Interviewer: What is the target, and where does the binder sit on it?

Designer: The target is bacterial uL18, a protein of the large ribosomal subunit. The binder, a nanobody, sits on a mostly helical patch and the loops beside it. All structures and outcomes here are computed, not measured, with each swap judged by its predicted interface.

Interviewer: The target sequence is: MKRLFNPTKNKLRQARHSRVRADVKGTAQTPRLSVFRSLKKISAQLIDDDKGQTLCAADGSQIKEKKAEGYGGKAAQSFLTGKLLAEKAQKKNIVKIVFDRGGYKYHGRVKALAEGARAGGLQF

The starting nanobody, numbered sequentially rather than by an antibody scheme, is: EVQLLESGGGLVQPGGSLRLSCAASGFTISSHTMSWVRQAPGKGPEWVSAIGFFLGSTDYADSVKGRFTISRDNSKNTLYLQMNSLRAEDTAVYYCAKYTYEGGRAYAYRGQGTLVTVSS

A model of the two together, with the target as the first chain:
């Protein structure tokens, strides 16, 4: 019957995300690396903002390993997700990207994902 | 020194099959993204397929999806392209390529190619 939500929190989050996207724009040649993080999952996309098109994506659920490059647990998953995204990007001849932390702090799992993408050869 | 040697091309009838090989030396094939590129007479190069350096995920051009399969044998350091249901439009010189990324630029090392001719 009634919709239950907190529009003030959602509005603030949407405003923060919109401001970040306004400062960071991806193209087909240099797409935007956009991070999404939920409670148990992390994922990333490479986005061409001119066409509104996702060029490739990687999801942490595709990762079976629990250790990577001195990381453990969710940080290892995040690192390997970044590396998988880089693998998919290389198959499309994408080398340079612009990193969009999506309103998240550049720390922990988000930083681990970025470091994985760099280890896989993406440049930013 | 990096070397790539393509083989397995030839003349085949429409609907037929060929398996291309690319023997690699000077690097470990599983540590790099590898691809197949083709060039038909009078046309520019066309990307065909790729296999990734990490989990070995594969990707295909729409024109070959469902008919071609990229694979590798790491013990033989060899890349393969299985081509099924061949069409006249698949006639081209096929090149194996290794991508290297430095200074914001991609560099492709490729071999001499192997000719595939699909004709009645």
């Amino acid at each position: 019957m009634k919709r239950l939500f907190n529009p003030t929190k959602n509005k603030l989050r949407q405003a923060r995300h919109s401001r970040v996207r306004a400062d960071v724009k991806g193209t087909a040649q240099t797409p935007r690396l956009s991070v999404f993080r939920s409670l148990k999952k992390i994922s990333a996309q490479l986005i061409d903002d001119d066409k509104g098109q996702t060029l490739c994506a990687a999801d942490g659920s595709q990762i079976k390993e629990k250790k990577a490059e001195g990381y453990g647990g969710k940080a290892a998953q995040s690192f390997l997700t970044g590396k998988l995204l880089a693998e998919k990007a290389q198959k499309k001849n994408i080398v340079k990207i612009v990193f969009d932390r999506g309103g998240y702090k550049y720390h922990g799992r988000v930083k681990a994902l970025a470091e994985g993408a760099r280890a896989g050869g993406l440049q930013f | 020194e990096v070397q790539l040697l393509e083989s397995g091309g030839g003349l085949v009838q429409p609907g037929g099959s060929l398996r291309l090989s690319c023997a690699a030396s000077g690097f470990t094939i599983s540590s790099h993204t590898m691809s197949w590129v083709r060039q038909a007479p009078g046309k520019g190069p066309e990307w065909v397929s790729a296999i990734g350096f990490f989990l070995g995920s594969t990707d295909y051009a729409d024109s070959v999806k469902g008919r071609f399969t990229i694979s590798r044998d790491n013990s033989k350091n060899t890349l393969y392209l299985q081509m099924n249901s061949l069409r006249a439009e698949d006639t081209a010189v096929y090149y194996c390529a290794k991508y290297t990324y430095e200074g914001g630029r991609a560099y492709a090392y490729r071999g001499q190619g192997t000719l595939v001719t699909v004709s009645s």

How do they meet?

Designer: The binder's CDR2 lays F53, F54 and L55 against the target helix carrying L80 through K91, and its backbone hydrogen-bonds to target E87. Binder T33 in CDR1 and Y101 in CDR3 meet target Q90. Each candidate is compared with the parent, meaning the best design so far.

Interviewer: What does F54L do in CDR2?

Designer: The modelled interaction gets much weaker. The parent's phenylalanine rests against target L80, K83, L84 and E87, whereas the candidate has no reliable placement. Leucine is also hydrophobic, but probably cannot cover that surface as a broad ring does.

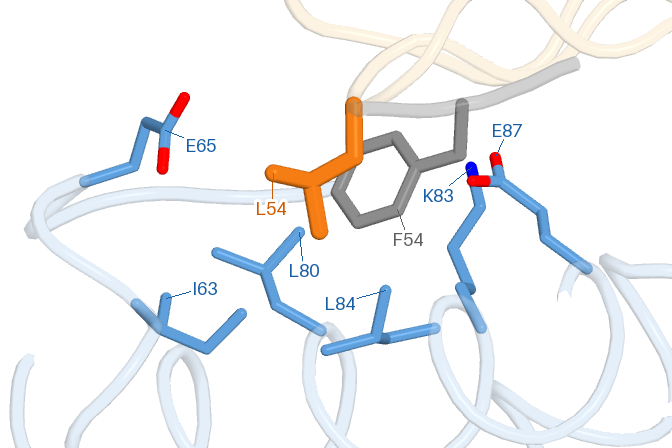
F54L, with the old side chain gray, the new one orange, and target residues including L80, K83, L84 and E87 blue. These views use one predicted model apiece and draw its polar contacts as dashes; the description keeps to bonds found in a majority of the models.

Interviewer: And F54D at the same position?

Designer: It also greatly weakens the modelled interaction, leaving no dependable pose. Aspartate would bring a negative charge to the target's leucines and close to E87, a likely mismatch where the ring offers nonpolar contact.

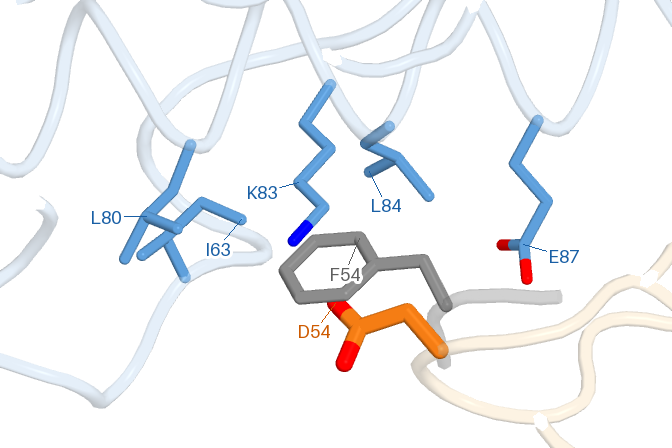
F54D laid onto the parent's pose, beside target L80, K83, L84 and E87.

Interviewer: How does T33R fare in CDR1?

Designer: The modelled interaction is far weaker. Threonine sits against target Q90 and hydrogen-bonds to it, while with arginine the binder's position is uncertain. The long, charged side chain may not fit so close to the helix.

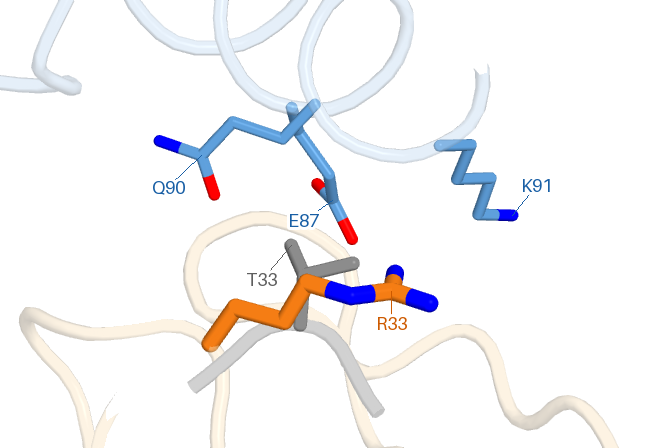
T33R with target E87, Q90 and K91.

Interviewer: What about E102S in CDR3?

Designer: The modelled interaction is essentially unchanged, so the parent stays. Neither glutamate nor serine keeps a consistent contact with the target. Binder Y101 picks up a contact with target G121, without evident benefit.

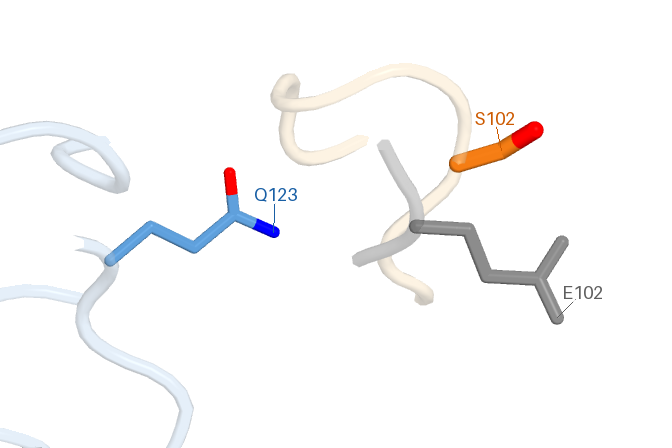
E102S with target Q123.

Interviewer: Back in CDR2, what comes of F53W?

Designer: A much weaker modelled interaction. Binder F53 nestles among target K83, A86, E87, Q90 and G120, and the tryptophan candidate cannot be placed with confidence. Its larger ring system plausibly overfills that space.

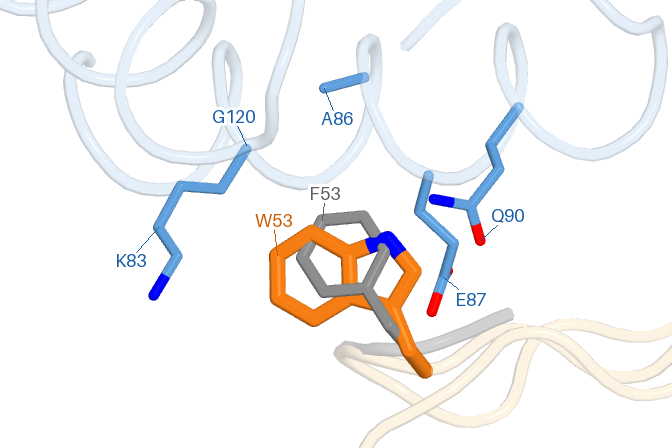
F53W among target K83, A86, E87, Q90 and G120.

Interviewer: And S57N, further along that loop?

Designer: The modelled interaction weakens sharply. Serine's hydroxyl hydrogen-bonds to target E87 and K91, but the candidate has no trustworthy pose. Asparagine can form hydrogen bonds too, so its extra length and different geometry may be the trouble.

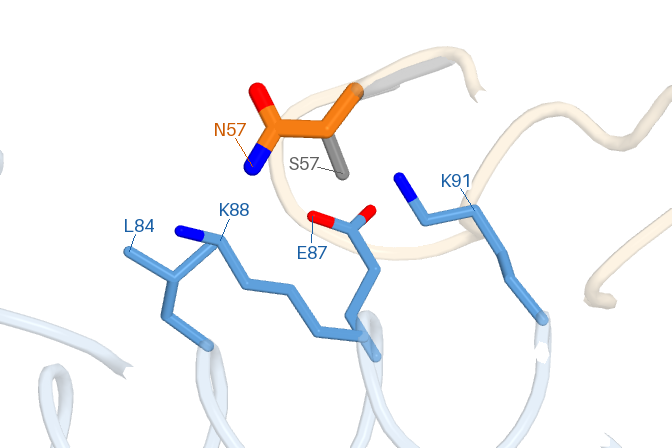
S57N laid onto the parent's pose, near target L84, E87, K88 and K91.

Interviewer: What happens with Y101F in CDR3?

Designer: The modelled interaction gets stronger, and this candidate becomes the parent. Tyrosine lies against target Q90 and V95 and hydrogen-bonds to the Q90 backbone. Phenylalanine gives up that bond, keeps the packing and also touches target G121. Perhaps the ring settles better without its hydroxyl.

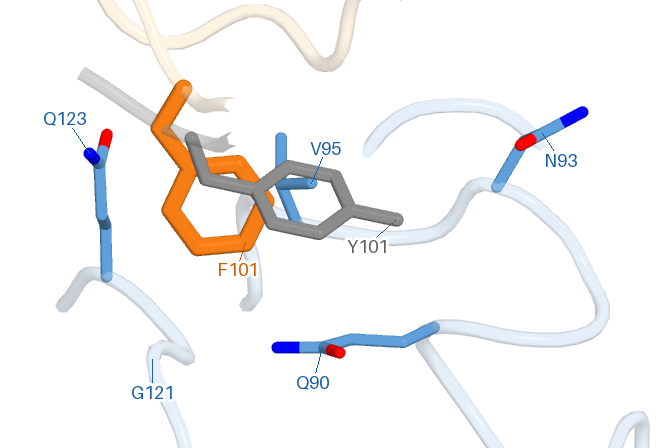
Y101F with target Q90, V95 and G121.

Interviewer: On that parent, what does T33L do?

Designer: It makes the modelled interaction far weaker. In place of threonine's hydrogen bond and close fit to target Q90, there is no reliable pose. Leucine lacks the hydroxyl and, like arginine, is bigger, which suggests this CDR1 position needs something small and polar.

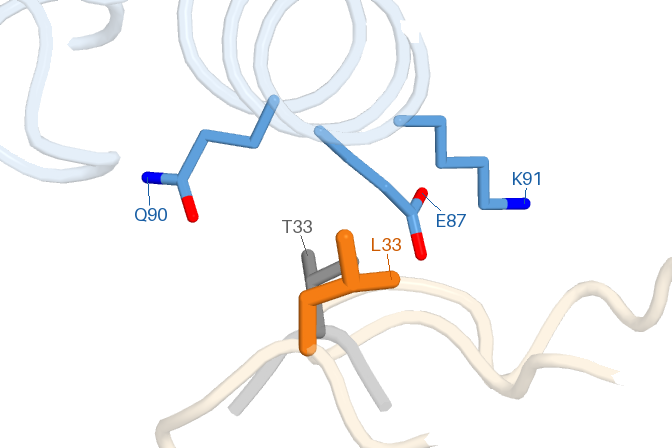
T33L with target E87, Q90 and K91.

Interviewer: How about S57W?

Designer: Again the modelled interaction is much weaker, and the binder's placement is unresolved. Tryptophan is unlikely to reproduce serine's hydrogen bonds to target E87 and K91. Together with asparagine, it points to limited room here.

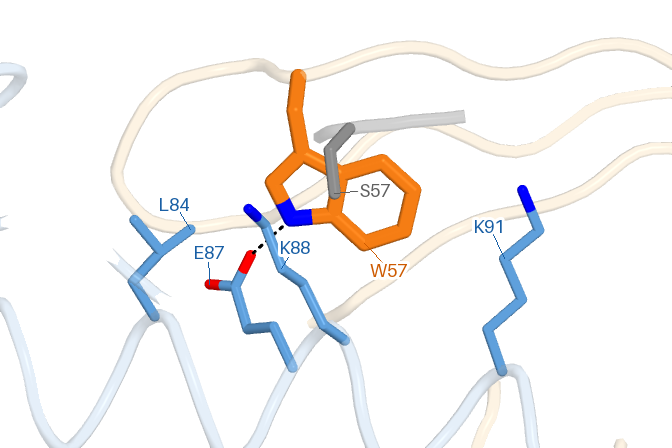
S57W near target L84, E87, K88 and K91.

Interviewer: Where does F53G leave things?

Designer: With a far weaker modelled interaction and no settled pose. Glycine removes the ring that lies between the target's K83-to-Q90 stretch and G120. Since tryptophan also fares badly, phenylalanine seems close to the size this space accepts.

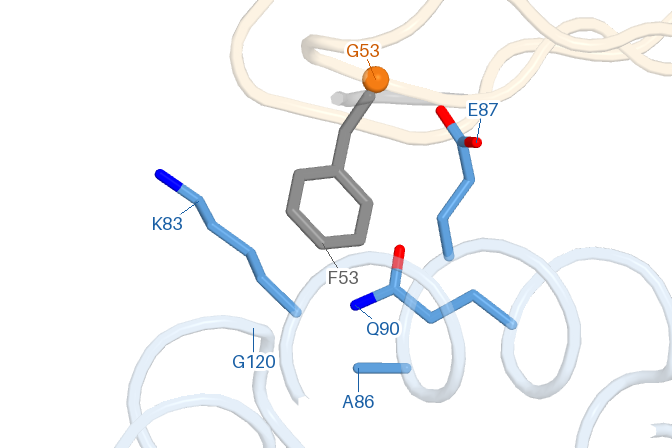
F53G laid onto the parent's pose, among target K83, A86, E87, Q90 and G120.

Interviewer: What does F54L do now that the binder carries F101?

Designer: The modelled interaction still weakens greatly. The ring's contacts with target L80, K83, L84 and E87 again give way to an uncertain pose, so the CDR3 swap does not appear to compensate.

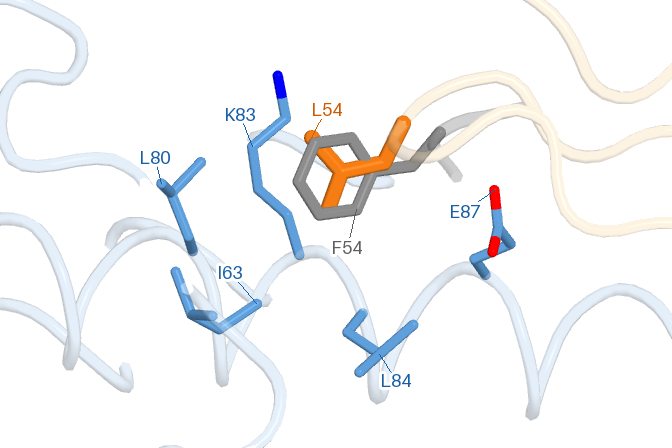
F54L beside target I63, L80, K83, L84 and E87.

Interviewer: And next door, L55I?

Designer: That strengthens the modelled interaction, and I55 joins F101 in the parent. Both leucine and isoleucine touch target L84 and hydrogen-bond through their backbone to E87, so the contacts don't explain the gain. Branching nearer the backbone might steady the loop.

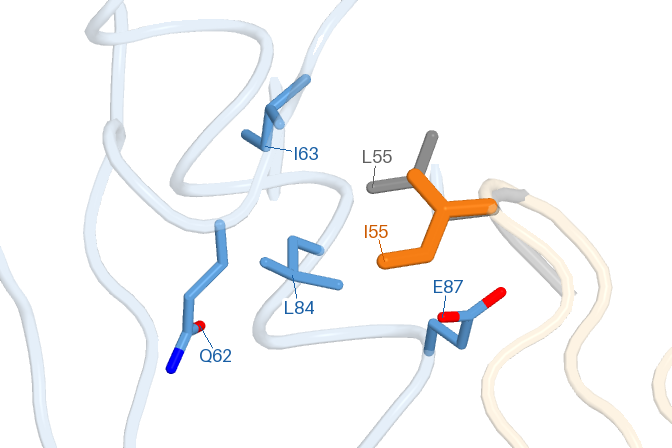
L55I with target Q62, I63, L84 and E87.

Interviewer: What is the effect of A50V, at the start of CDR2?

Designer: The modelled interaction grows stronger, so V50 is carried forward too. Like alanine, valine lies against target K91, and its extra carbons may fit the lysine's hydrocarbon stem more snugly. The neighbours also shift: binder S57 loses a backbone hydrogen bond with K91, and binder D59 stops packing against that lysine, though they share a salt bridge in the new parent.

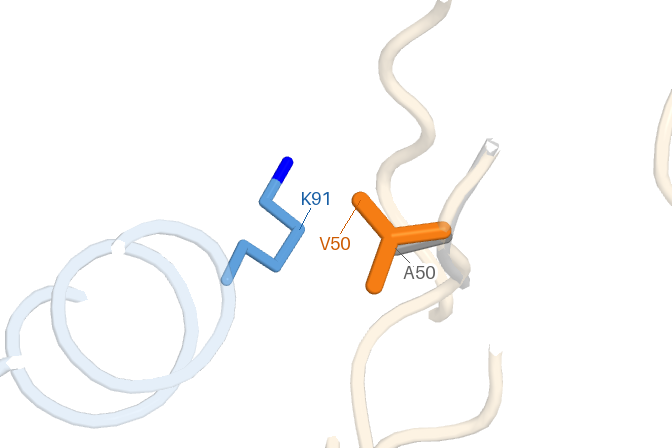
A50V beside target K91.

Interviewer: What about G103A in CDR3?

Designer: The modelled interaction holds about level, and the swap is not kept. Glycine and alanine each only graze target Q123, so the added methyl seems to have little to engage.

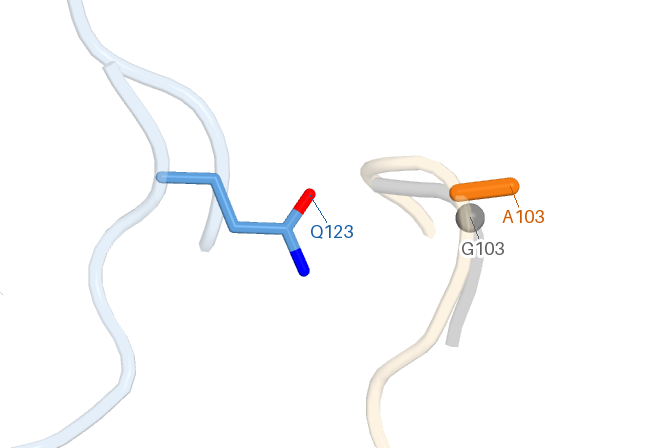
G103A with target Q123.

Interviewer: How does D59Q turn out in CDR2?

Designer: The modelled interaction gets weaker. Aspartate forms the salt bridge with target K91, whereas neutral glutamine makes only glancing contact with it. Losing the charge pairing is the likely cost.

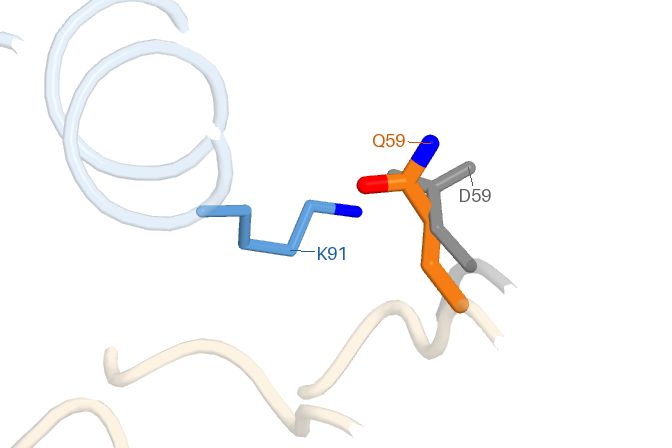
D59Q with target K91.

Interviewer: And A106L in CDR3?

Designer: It weakens the modelled interaction. Alanine sits against target N93, while leucine meets V95 instead, and binder F101 regains a contact with target G121 that the current parent lacks. Those contacts don't clearly explain the loss, though the added bulk may displace the loop.

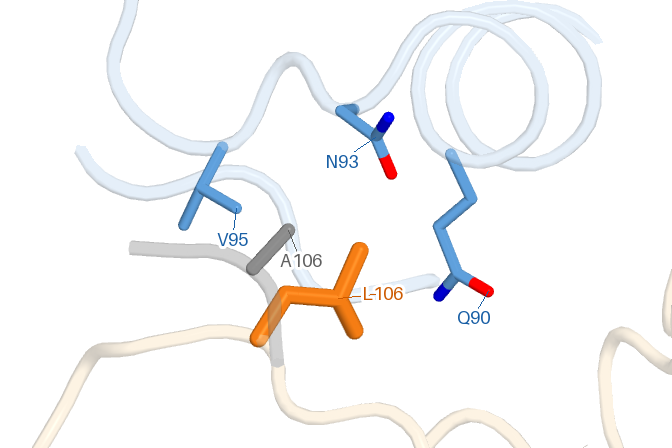
A106L near target Q90, N93 and V95.

Interviewer: What does F54A do?

Designer: The modelled interaction becomes far weaker. In this parent the ring reaches target I63 as well as L80, K83, L84 and E87, and the alanine candidate has no convincing pose. A methyl group presumably leaves most of that patch uncovered.

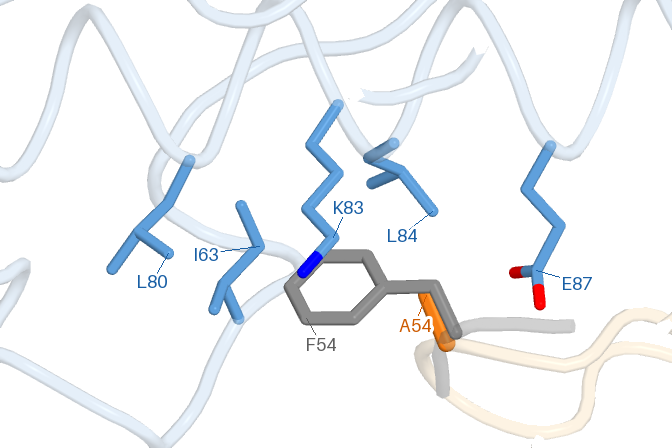
F54A laid onto the parent's pose, beside target I63, L80, K83, L84 and E87.

Interviewer: Which design ranks highest overall?

Designer: The one with A50V+L55I+Y101F. Its modelled interaction is far stronger than the starting design's, and its interface is predicted with moderate confidence. Its sequence is: EVQLLESGGGLVQPGGSLRLSCAASGFTISSHTMSWVRQAPGKGPEWVSVIGFFIGSTDYADSVKGRFTISRDNSKNTLYLQMNSLRAEDTAVYYCAKYTFEGGRAYAYRGQGTLVTVSS

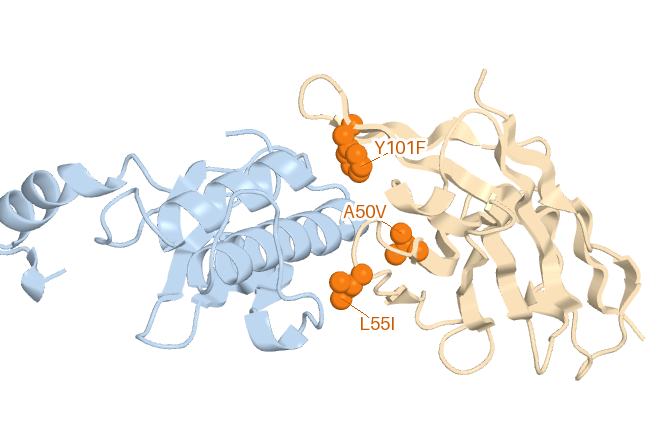
The whole final complex, with the target pale blue, the binder pale orange and the side chains changed by A50V+L55I+Y101F as orange spheres.

Interviewer: So what does this target want from a binder?

Designer: The predictions favor an interface carried by CDR2, with phenylalanines at binder positions 53 and 54 against the helix and the backbone of 53 through 56 hydrogen-bonding to target E87. They favor small hydroxyl side chains at binder 33, for target Q90, and at 57, for target E87 and K91, plus a negative charge at 59 to pair with that lysine.

Around this core they prefer modest nonpolar adjustments: valine at 50 against target K91, isoleucine at 55 against L84, and phenylalanine at 101 against Q90 and V95. Binder positions 102 and 103 seem indifferent, on the evidence of one swap each. The predictions argue against replacing either CDR2 phenylalanine, neutralizing 59, or adding bulk at 33, 57 or 106.